# Substitutions in a minibinder against ribosomal protein uL22

The starting design was a helical minibinder of 92 residues, modelled against large ribosomal subunit protein uL22 from Acetivibrio thermocellus. Its second helix lay across the target and supplied most of the interface.

Target sequence: MLTKREKKELGIGKDQGKAILRYARISPRKVRIVLDLIKGKDIDEAYAILRYTPKAASSILFKLLKSAEANATNNNGLNRDNLYVAEAYADQGPTLKRILPRARGSADRIRKRTSHITLVVKERS

Starting design: DYYPPLDEDFSGYSAAQMRKLLRAVREVNREIVEKAKSGDEADRALARKAYDNLFRIYMAVMDGEVPNLSPEVREELLAELDARIQEVEAVI

Computed backbone of the complex, before any changes:
């Protein structure tokens, strides 16, 4: 069950479908490359782009777009046939730090950047 | 729901309490992941909530909010959390 805060964050009751993934384990630079491909596209074209783009971000974004679509249609009653990717952006999340196995006594570490990714779909006017 | 609230104060946790928490989290995590494999968007949204909660715990351990952890125990806990995160990541 979604809380009041979660419903507000997802824009339930508005003319849009919004989905957010926090702490995605992909750098903002890498995810933005793929976000730029789908920004402004009809959702069916965006799905096709994501399906045939062989990047790690594509799988993440495909699933997130499914959630944005479901929020638009199931929660807000929008017409799926008119939906397009109105907003697609990534904010920088925290950097995760790990010590590499066998890196004893060295400065070598795994540093993994994360992203907070937002997709918004809307009906075309 | 075995995940602590997002605003949980971990300053009172011991290594033993952290291990106990992560064992409970492992059990709940498996149920959430199995449900999300169906592709139902409601189940996937629940998995994204679990992902957020796992990262809250991860950041608490990484940022030193849990006191008196040796470097070895800290890495042990982070490795366990990373495994749980990877399981959820596969279905969100």
């Amino acid at each position: 069950m979604l809380t009041k805060r979660e419903k507000k964050e997802l824009g339930i009751g508005k003319d849009q479908g919004k989905a957010i993934l926090r702490y995605a384990r992909i750098s903002p630079r890498k995810v933005r490359i793929v976000l730029d491909l789908i920004k402004g596209k009809d959702i069916d074209e965006a799905y096709a782009i994501l399906r045939y783009t062989p990047k790690a971000a594509s799988s993440i974004l495909f699933k997130l777009l499914k959630s944005a679509e479901a929020n638009a249609t199931n929660n807000n009653g929008l017409n799926r046939d008119n939906l397009y990717v109105a907003e697609a952006y990534a904010d920088q999340g925290p950097t995760l730090k790990r010590i590499l196995p066998r890196a004893r006594g060295s400065a070598d570490r795994i540093r993994k950047r994360t992203s907070h990714i937002t997709l918004v779909v809307k009906e075309r006017s | 729901d075995y995940y602590p609230p997002l605003d949980e104060d971990f300053s009172g946790y011991s290594a033993a309490q952290m291990r106990k928490l992560l064992r409970a989290v492992r059990e709940v995590n498996r149920e959430i992941v199995e449900k999300a494999k169906s592709g139902d968007e409601a189940d996937r949204a629940l998995a994204r909530k679990a992902y957020d909660n796992l990262f809250r715990i991860y950041m608490a351990v990484m940022d030193g909010e849990v006191p008196n952890l040796s470097p070895e125990v800290r890495e042990e806990l982070l490795a366990e959390l990373d495994a749980r995160i990877q399981e959820v990541e596969a279905v969100i």

Early in helix 2, binder Glu41 and Arg48 hydrogen-bonded to target Ser67. Binder Tyr51, Asp52 and Phe55 gathered around target Tyr23, while Met59 and Met62 met the target strand spanning Pro94 to Lys97. Salt bridges joined binder Lys49, Asp52, Glu75 and Glu89 to target Glu6, Arg22, Arg98 and Arg25, respectively.

Each variant was built on and compared with the best design so far, called the template. All structures and outcomes are computed predictions, untested by experiment.

## Glu41→Met, Met62→Tyr and Asp82→Lys

Combining Glu41→Met and Met62→Tyr in helix 2 with Asp82→Lys in helix 3 ranked far worse. Glu41 had bonded to target Ser67, Met62 had rested against Leu96 and Lys97, and Asp82 had grazed Arg25 and Arg98. The variant could not be placed reliably. A lost hydrogen bond or a positive charge near the arginines may have contributed.

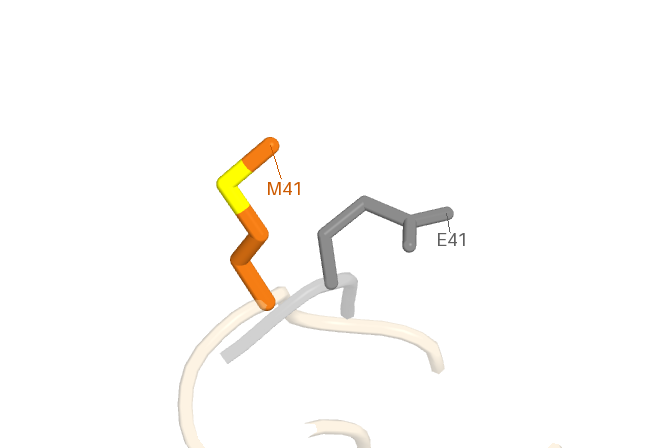
Glu41→Met, with the old binder overlaid on the new pose and no target residue near enough to draw; close-ups show old side chains in gray, new in orange and target residues in blue. These views use one predicted model apiece and draw its polar contacts as dashes; the text follows the consensus of the predictions, so the two can differ.

## Ile92→Tyr

Ile92→Tyr, at the binder's C-terminus, underperformed severely in silico. Isoleucine had only brushed target Leu21 and Lys63, yet its replacement left the binding mode uncertain. The larger, more polar ring possibly fitted this site poorly.

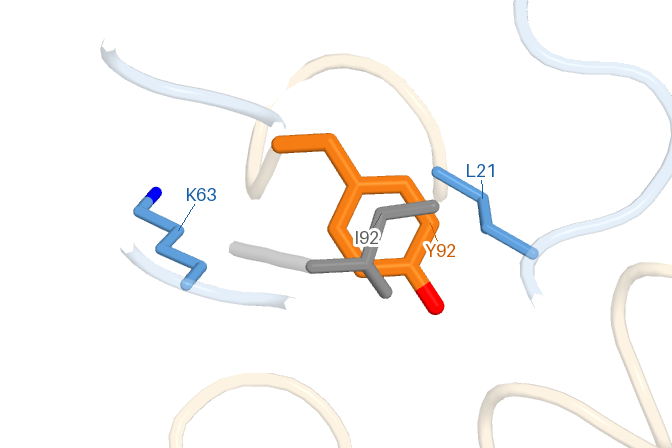
Ile92→Tyr beside target Leu21 and Lys63.

## Phe55→Trp, Met59→Tyr and Glu75→Phe

Phe55→Trp and Met59→Tyr in helix 2, with Glu75→Phe in helix 3, were expected to reduce affinity sharply. They added bulk where the template met target Tyr23, Arg25, Pro94 and Leu96, and removed the charge paired with Arg98. No dependable complex emerged, so crowding and charge loss could not be distinguished.

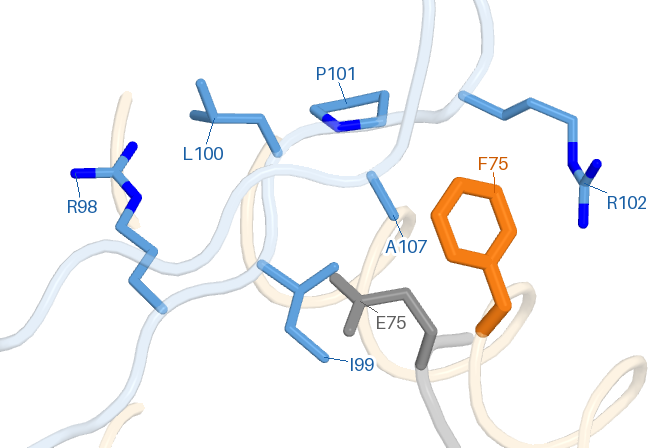
Glu75→Phe with target Arg98 to Arg102 and Ala107.

## Arg44→Glu and Ile92→Glu

The variant carrying Arg44→Glu in helix 2 and Ile92→Glu at the terminus was far inferior by the score. Both original residues had made glancing contact with target Lys63. Although glutamates could in principle complement that lysine, the prediction gave no trustworthy arrangement.

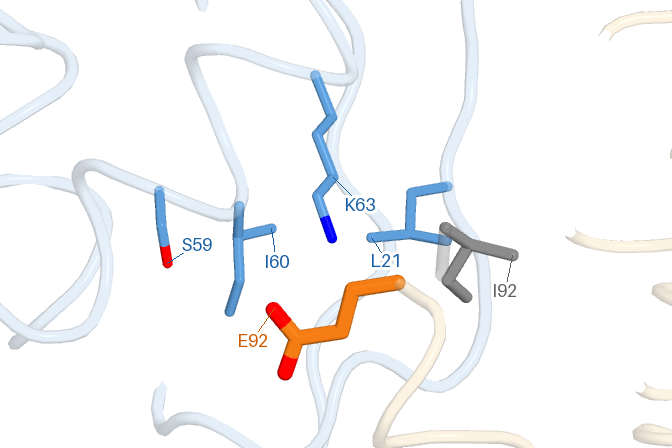
Ile92→Glu near target Leu21, Ser59, Ile60 and Lys63.

## Glu89→Asp

Glu89→Asp, in the C-terminal loop, was predicted to diminish binding greatly. Glutamate had lain against target Arg25 in a salt bridge. Aspartate keeps the charge but has less reach and different backbone preferences. Either might have mattered, but the modelled complex was too uncertain to tell.

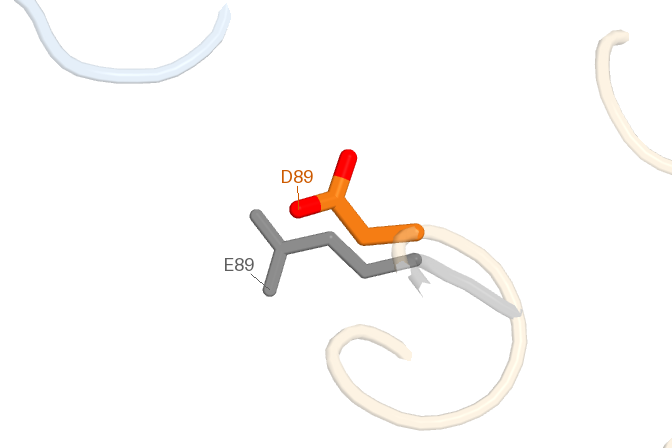
Glu89→Asp, with the old binder overlaid on the new pose and no target residue within drawing range.

## Phe55→Met, Met59→Phe and Met62→Gln

Together, Phe55→Met, Met59→Phe and Met62→Gln in helix 2 ranked far better. Met55 kept the contacts with target Tyr23, Arg25 and Leu96. Whereas Met59 had reached only Pro94, Phe59 also covered Tyr23, Thr95 and Leu96. Gln62 gave up methionine's contact with Leu96 but hydrogen-bonded to the backbone of Thr95 and Lys97. Elsewhere, binder Arg56 met target Tyr23, and binder Glu75 lost its salt bridge.

A ring on the hydrophobic patch and an amide along the strand plausibly suited this surface, although no substitution was isolated. This variant became the template.

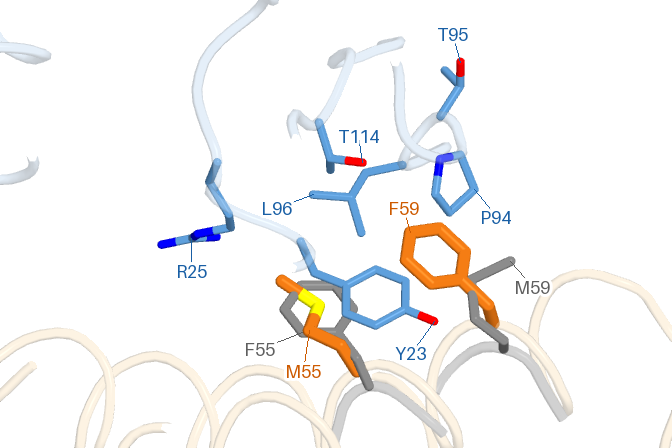
Met59→Phe and Phe55→Met against target Tyr23, Arg25 and Pro94 to Leu96.

## Glu89→Pro and Ile92→Leu

With Glu89→Pro and Ile92→Leu in its C-terminal loop, the binder outperformed the template in silico. The salt bridge to target Arg25 gave way to a hydrogen bond from the Pro89 backbone, so a charge was not required here. Leu92 settled against target Leu21, which isoleucine had merely skimmed.

Binder Tyr51 gained a hydrogen bond to Arg25, and the Ala36 backbone gained one to Lys63. Binder Glu41, Tyr51 and Met55 lost contact with Lys66, Leu21 and Arg25, respectively. A stiffer, better-seated loop may explain the gain, and both substitutions were carried forward.

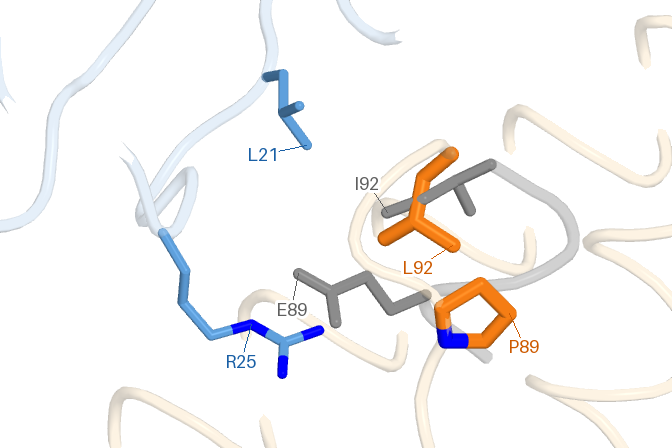
Ile92→Leu and Glu89→Pro with target Leu21 and Arg25.

## Leu6→Gln

Leu6→Gln, in the N-terminal loop, left the ranking essentially unchanged. Leucine had grazed target Arg5, and glutamine was similarly peripheral to Thr3, Glu6 and Glu9. New hydrogen bonds from binder Arg44 to target Lys63 and Ser67 brought no net benefit, and the template was retained.

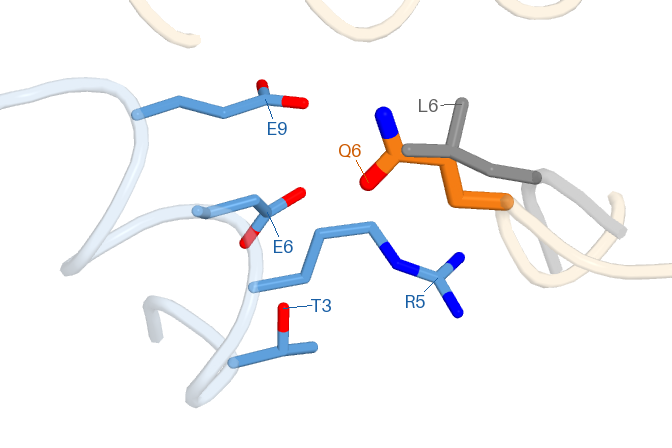
Leu6→Gln near target Thr3, Arg5, Glu6 and Glu9.

## Arg44→Ile

Arg44→Ile in helix 2 was expected to enhance affinity. Both side chains leaned on target Lys63, so the contacts alone did not explain the difference. Isoleucine may have matched the lysine's hydrocarbon stem without bringing a like charge close. The substitution entered the template.

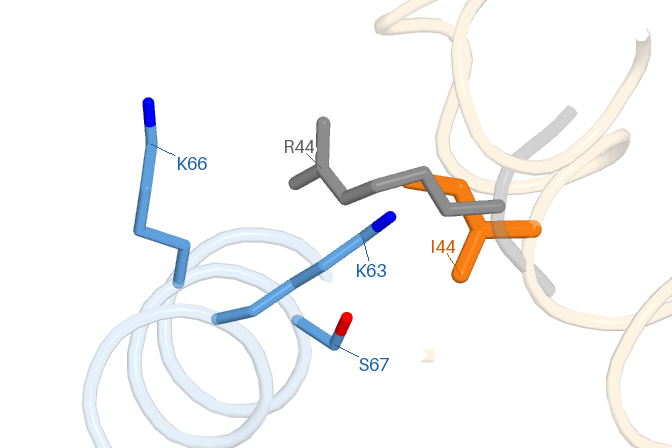
Arg44→Ile beside target Lys63, Lys66 and Ser67.

## Phe59→Trp

By the score, Phe59→Trp in helix 2 was far inferior. Tryptophan kept phenylalanine's contacts, reached target Thr114 and bonded to the Thr95 backbone. However, binder Gln62 lost its own bond to Thr95, Ile44 and Tyr51 lost packing, and binder Asp1 and Arg56 approached like charges on the target. The larger ring apparently disturbed more than it added.

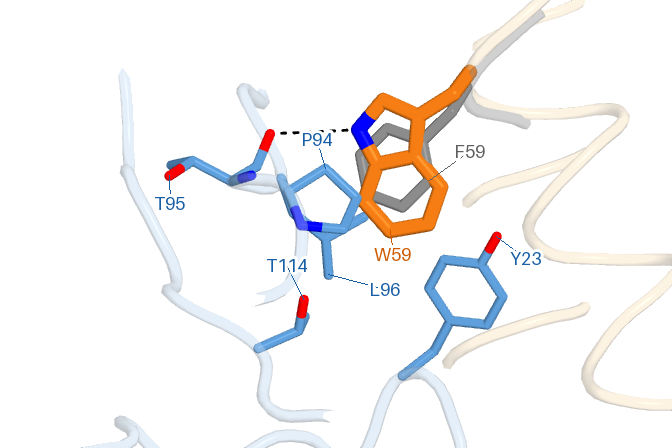
Phe59→Trp among target Tyr23, Pro94, Thr95, Leu96 and Thr114.

## Met55→Asp, Gln62→Met and Val91→Tyr

Met55→Asp and Gln62→Met in helix 2, plus Val91→Tyr in the terminal loop, ranked far worse, with no credible docking. They put a charge where methionine had met target Tyr23 and Leu96, removed the strand-binding amide, and enlarged a residue seated against Ser59, Ile60 and Lys63. Any of these could have been responsible.

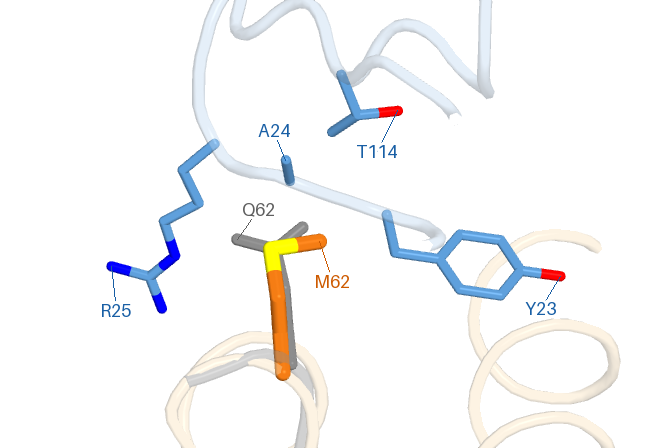
Gln62→Met with target Tyr23, Ala24, Arg25 and Thr114, the old binder overlaid on the new pose.

## Met55→Ala

Met55→Ala in helix 2 performed on a par with the template in silico. Alanine still touched target Tyr23 but no longer reached Leu96. Binder Tyr58 gained a bond to the Lys97 backbone, and the binder's N-terminal region added contacts. A long side chain seemed dispensable here, but Met55 was kept.

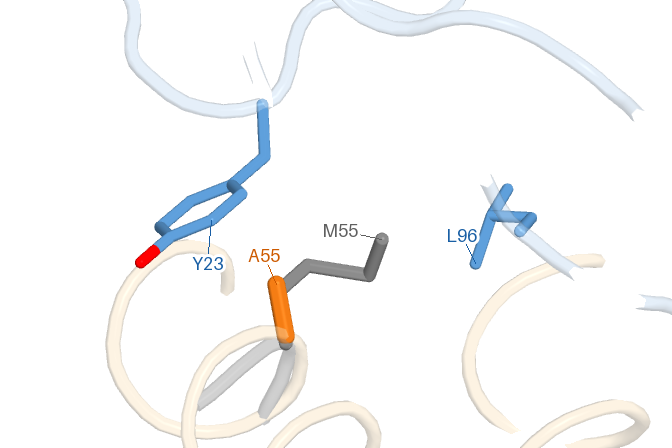
Met55→Ala with target Tyr23 and Leu96.

## Met55→Tyr, Arg56→Gln and Phe59→Met

The helix 2 set Met55→Tyr, Arg56→Gln and Phe59→Met was predicted to diminish binding substantially. All three original residues had contacted target Tyr23, with Phe59 also spanning Pro94 to Leu96. The variant's placement was unresolved. Shifting the ring back from 59 to 55 may have hurt, although the loss of Arg56 could also have contributed.

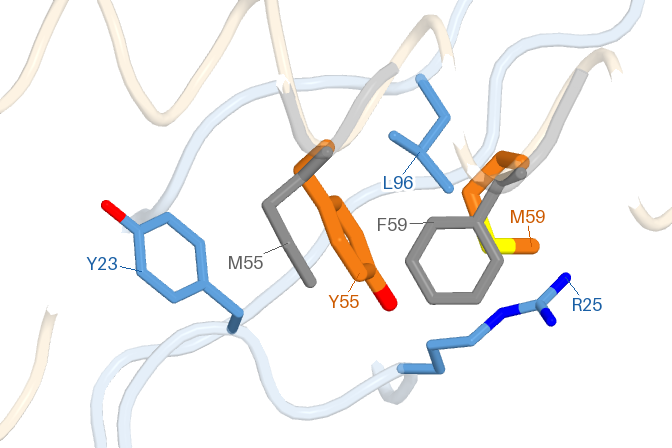
Phe59→Met and Met55→Tyr near target Tyr23, Arg25 and Leu96, the old binder overlaid on the new pose.

## Ala45→Trp and Asp52→Trp

Ala45→Trp and Asp52→Trp, both in helix 2, ranked about level with the template. Trp45 lost alanine's contact with target Leu2. Trp52 stayed against Arg22 and Tyr23, where its broad ring perhaps compensated for the missing salt bridge. Neither was adopted.

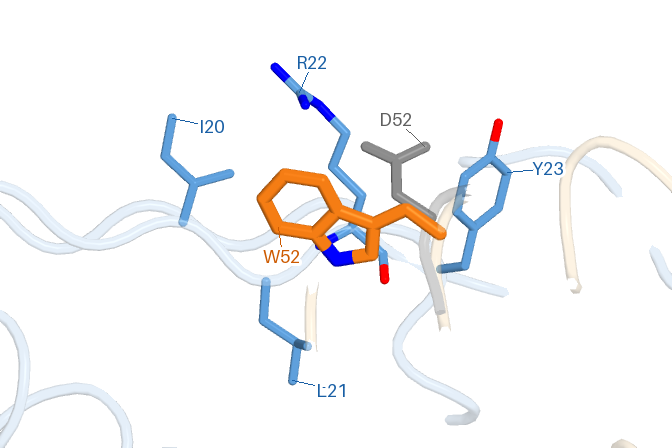
Asp52→Trp alongside target Ile20 to Tyr23.

## Val25→Ala and Arg48→Glu

Pairing Val25→Ala in helix 1 with Arg48→Glu in helix 2 underperformed heavily in silico. Binder position 25 had no stable target contact in either form. Arg48 had lain over target Leu21 and bonded to Ser67, whereas Glu48 scarcely reached Ser67. The binder shifted, losing the hydrogen bonds made by Ala36 and Glu41. Losing arginine was the more direct explanation, but an effect of Ala25 on the fold remained possible.

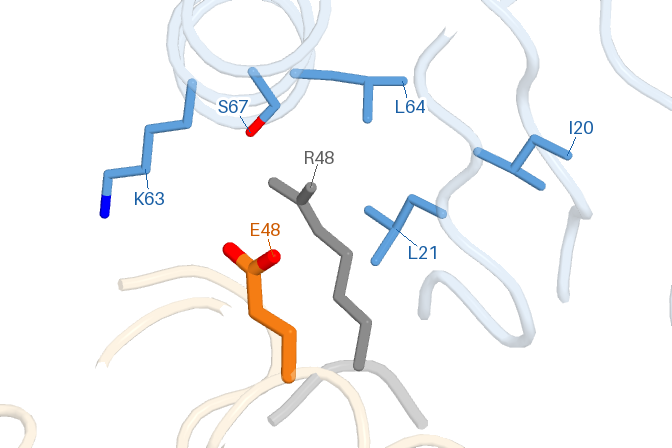
Arg48→Glu with target Ile20, Leu21, Lys63, Leu64 and Ser67.

## Val25→Ala, Ile44→Leu and Met55→Trp

Val25→Ala in helix 1, with Ile44→Leu and Met55→Trp in helix 2, was expected to reduce affinity greatly. Ile44 had contacted target Lys63, and Met55 had contacted Tyr23 and Leu96. No reliable geometry was obtained. Crowding at 55 would fit the earlier variants, but it was not tested alone.

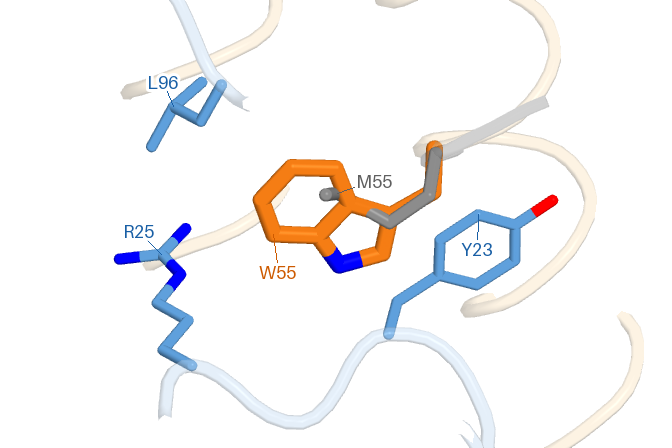
Met55→Trp beside target Tyr23, Arg25 and Leu96.

## Lys49→Ala and Tyr51→Met

Lys49→Ala and Tyr51→Met in helix 2 ranked far worse, leaving the binder's position in doubt. Lys49 had formed a salt bridge with target Glu6, and Tyr51 had hydrogen-bonded to Arg25 and the Tyr23 backbone. The nonpolar replacements could not reproduce these bonds, which probably contributed.

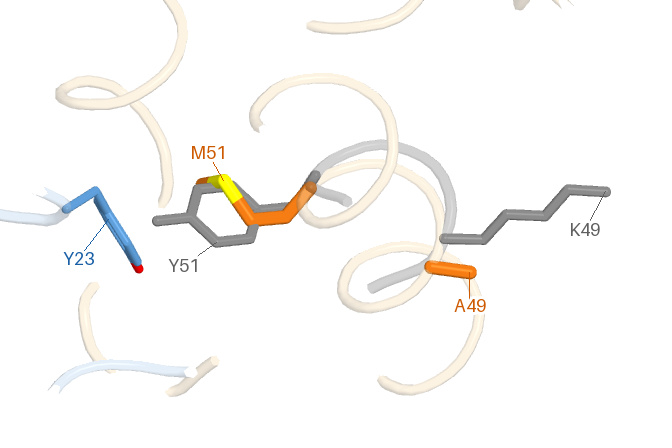
Tyr51→Met and Lys49→Ala with target Tyr23, the old binder overlaid on the new pose.

## The best-ranked design

The best design carried Arg44→Ile, Phe55→Met, Met59→Phe, Met62→Gln, Glu89→Pro and Ile92→Leu. It ranked far better than the start, and its interface was predicted with confidence.

Final sequence: DYYPPLDEDFSGYSAAQMRKLLRAVREVNREIVEKAKSGDEADIALARKAYDNLMRIYFAVQDGEVPNLSPEVREELLAELDARIQEVPAVL

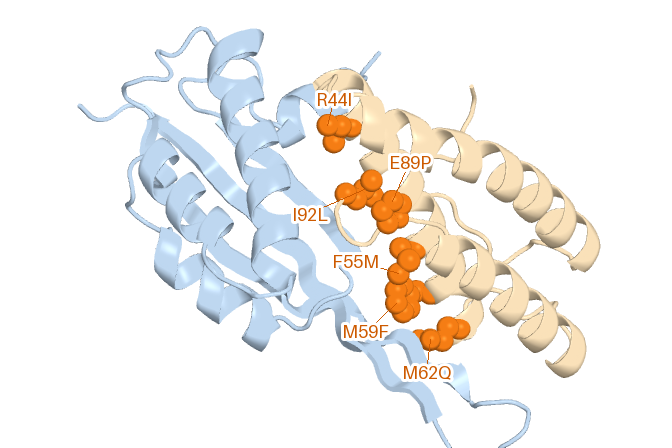
The final complex, with the target in pale blue, the binder in pale orange and side chains that differ from the start as orange spheres.

## What the target wants from a binder

The predictions favored a helix covering target Tyr23 and the strand from Pro94 to Lys97, with phenylalanine at binder position 59, a backbone-bonding glutamine at 62, and methionine or alanine at 55. Isoleucine was preferred to arginine at 44, beside target Lys63. Binder Glu41, Arg48, Lys49 and Tyr51 supplied polar anchors, although each was changed only in combination, while 52 tolerated tryptophan. In the terminal loop, the favored arrangement offered backbone hydrogen bonds to target Arg25, with proline at 89 and aliphatic residues at 91 and 92.

The predictions disfavored tryptophan at 59, aspartate at 89 and tyrosine at 92 individually. Tryptophan, tyrosine or aspartate at 55 and removal of the polar anchors also appeared best avoided, on the weaker evidence of combined substitutions.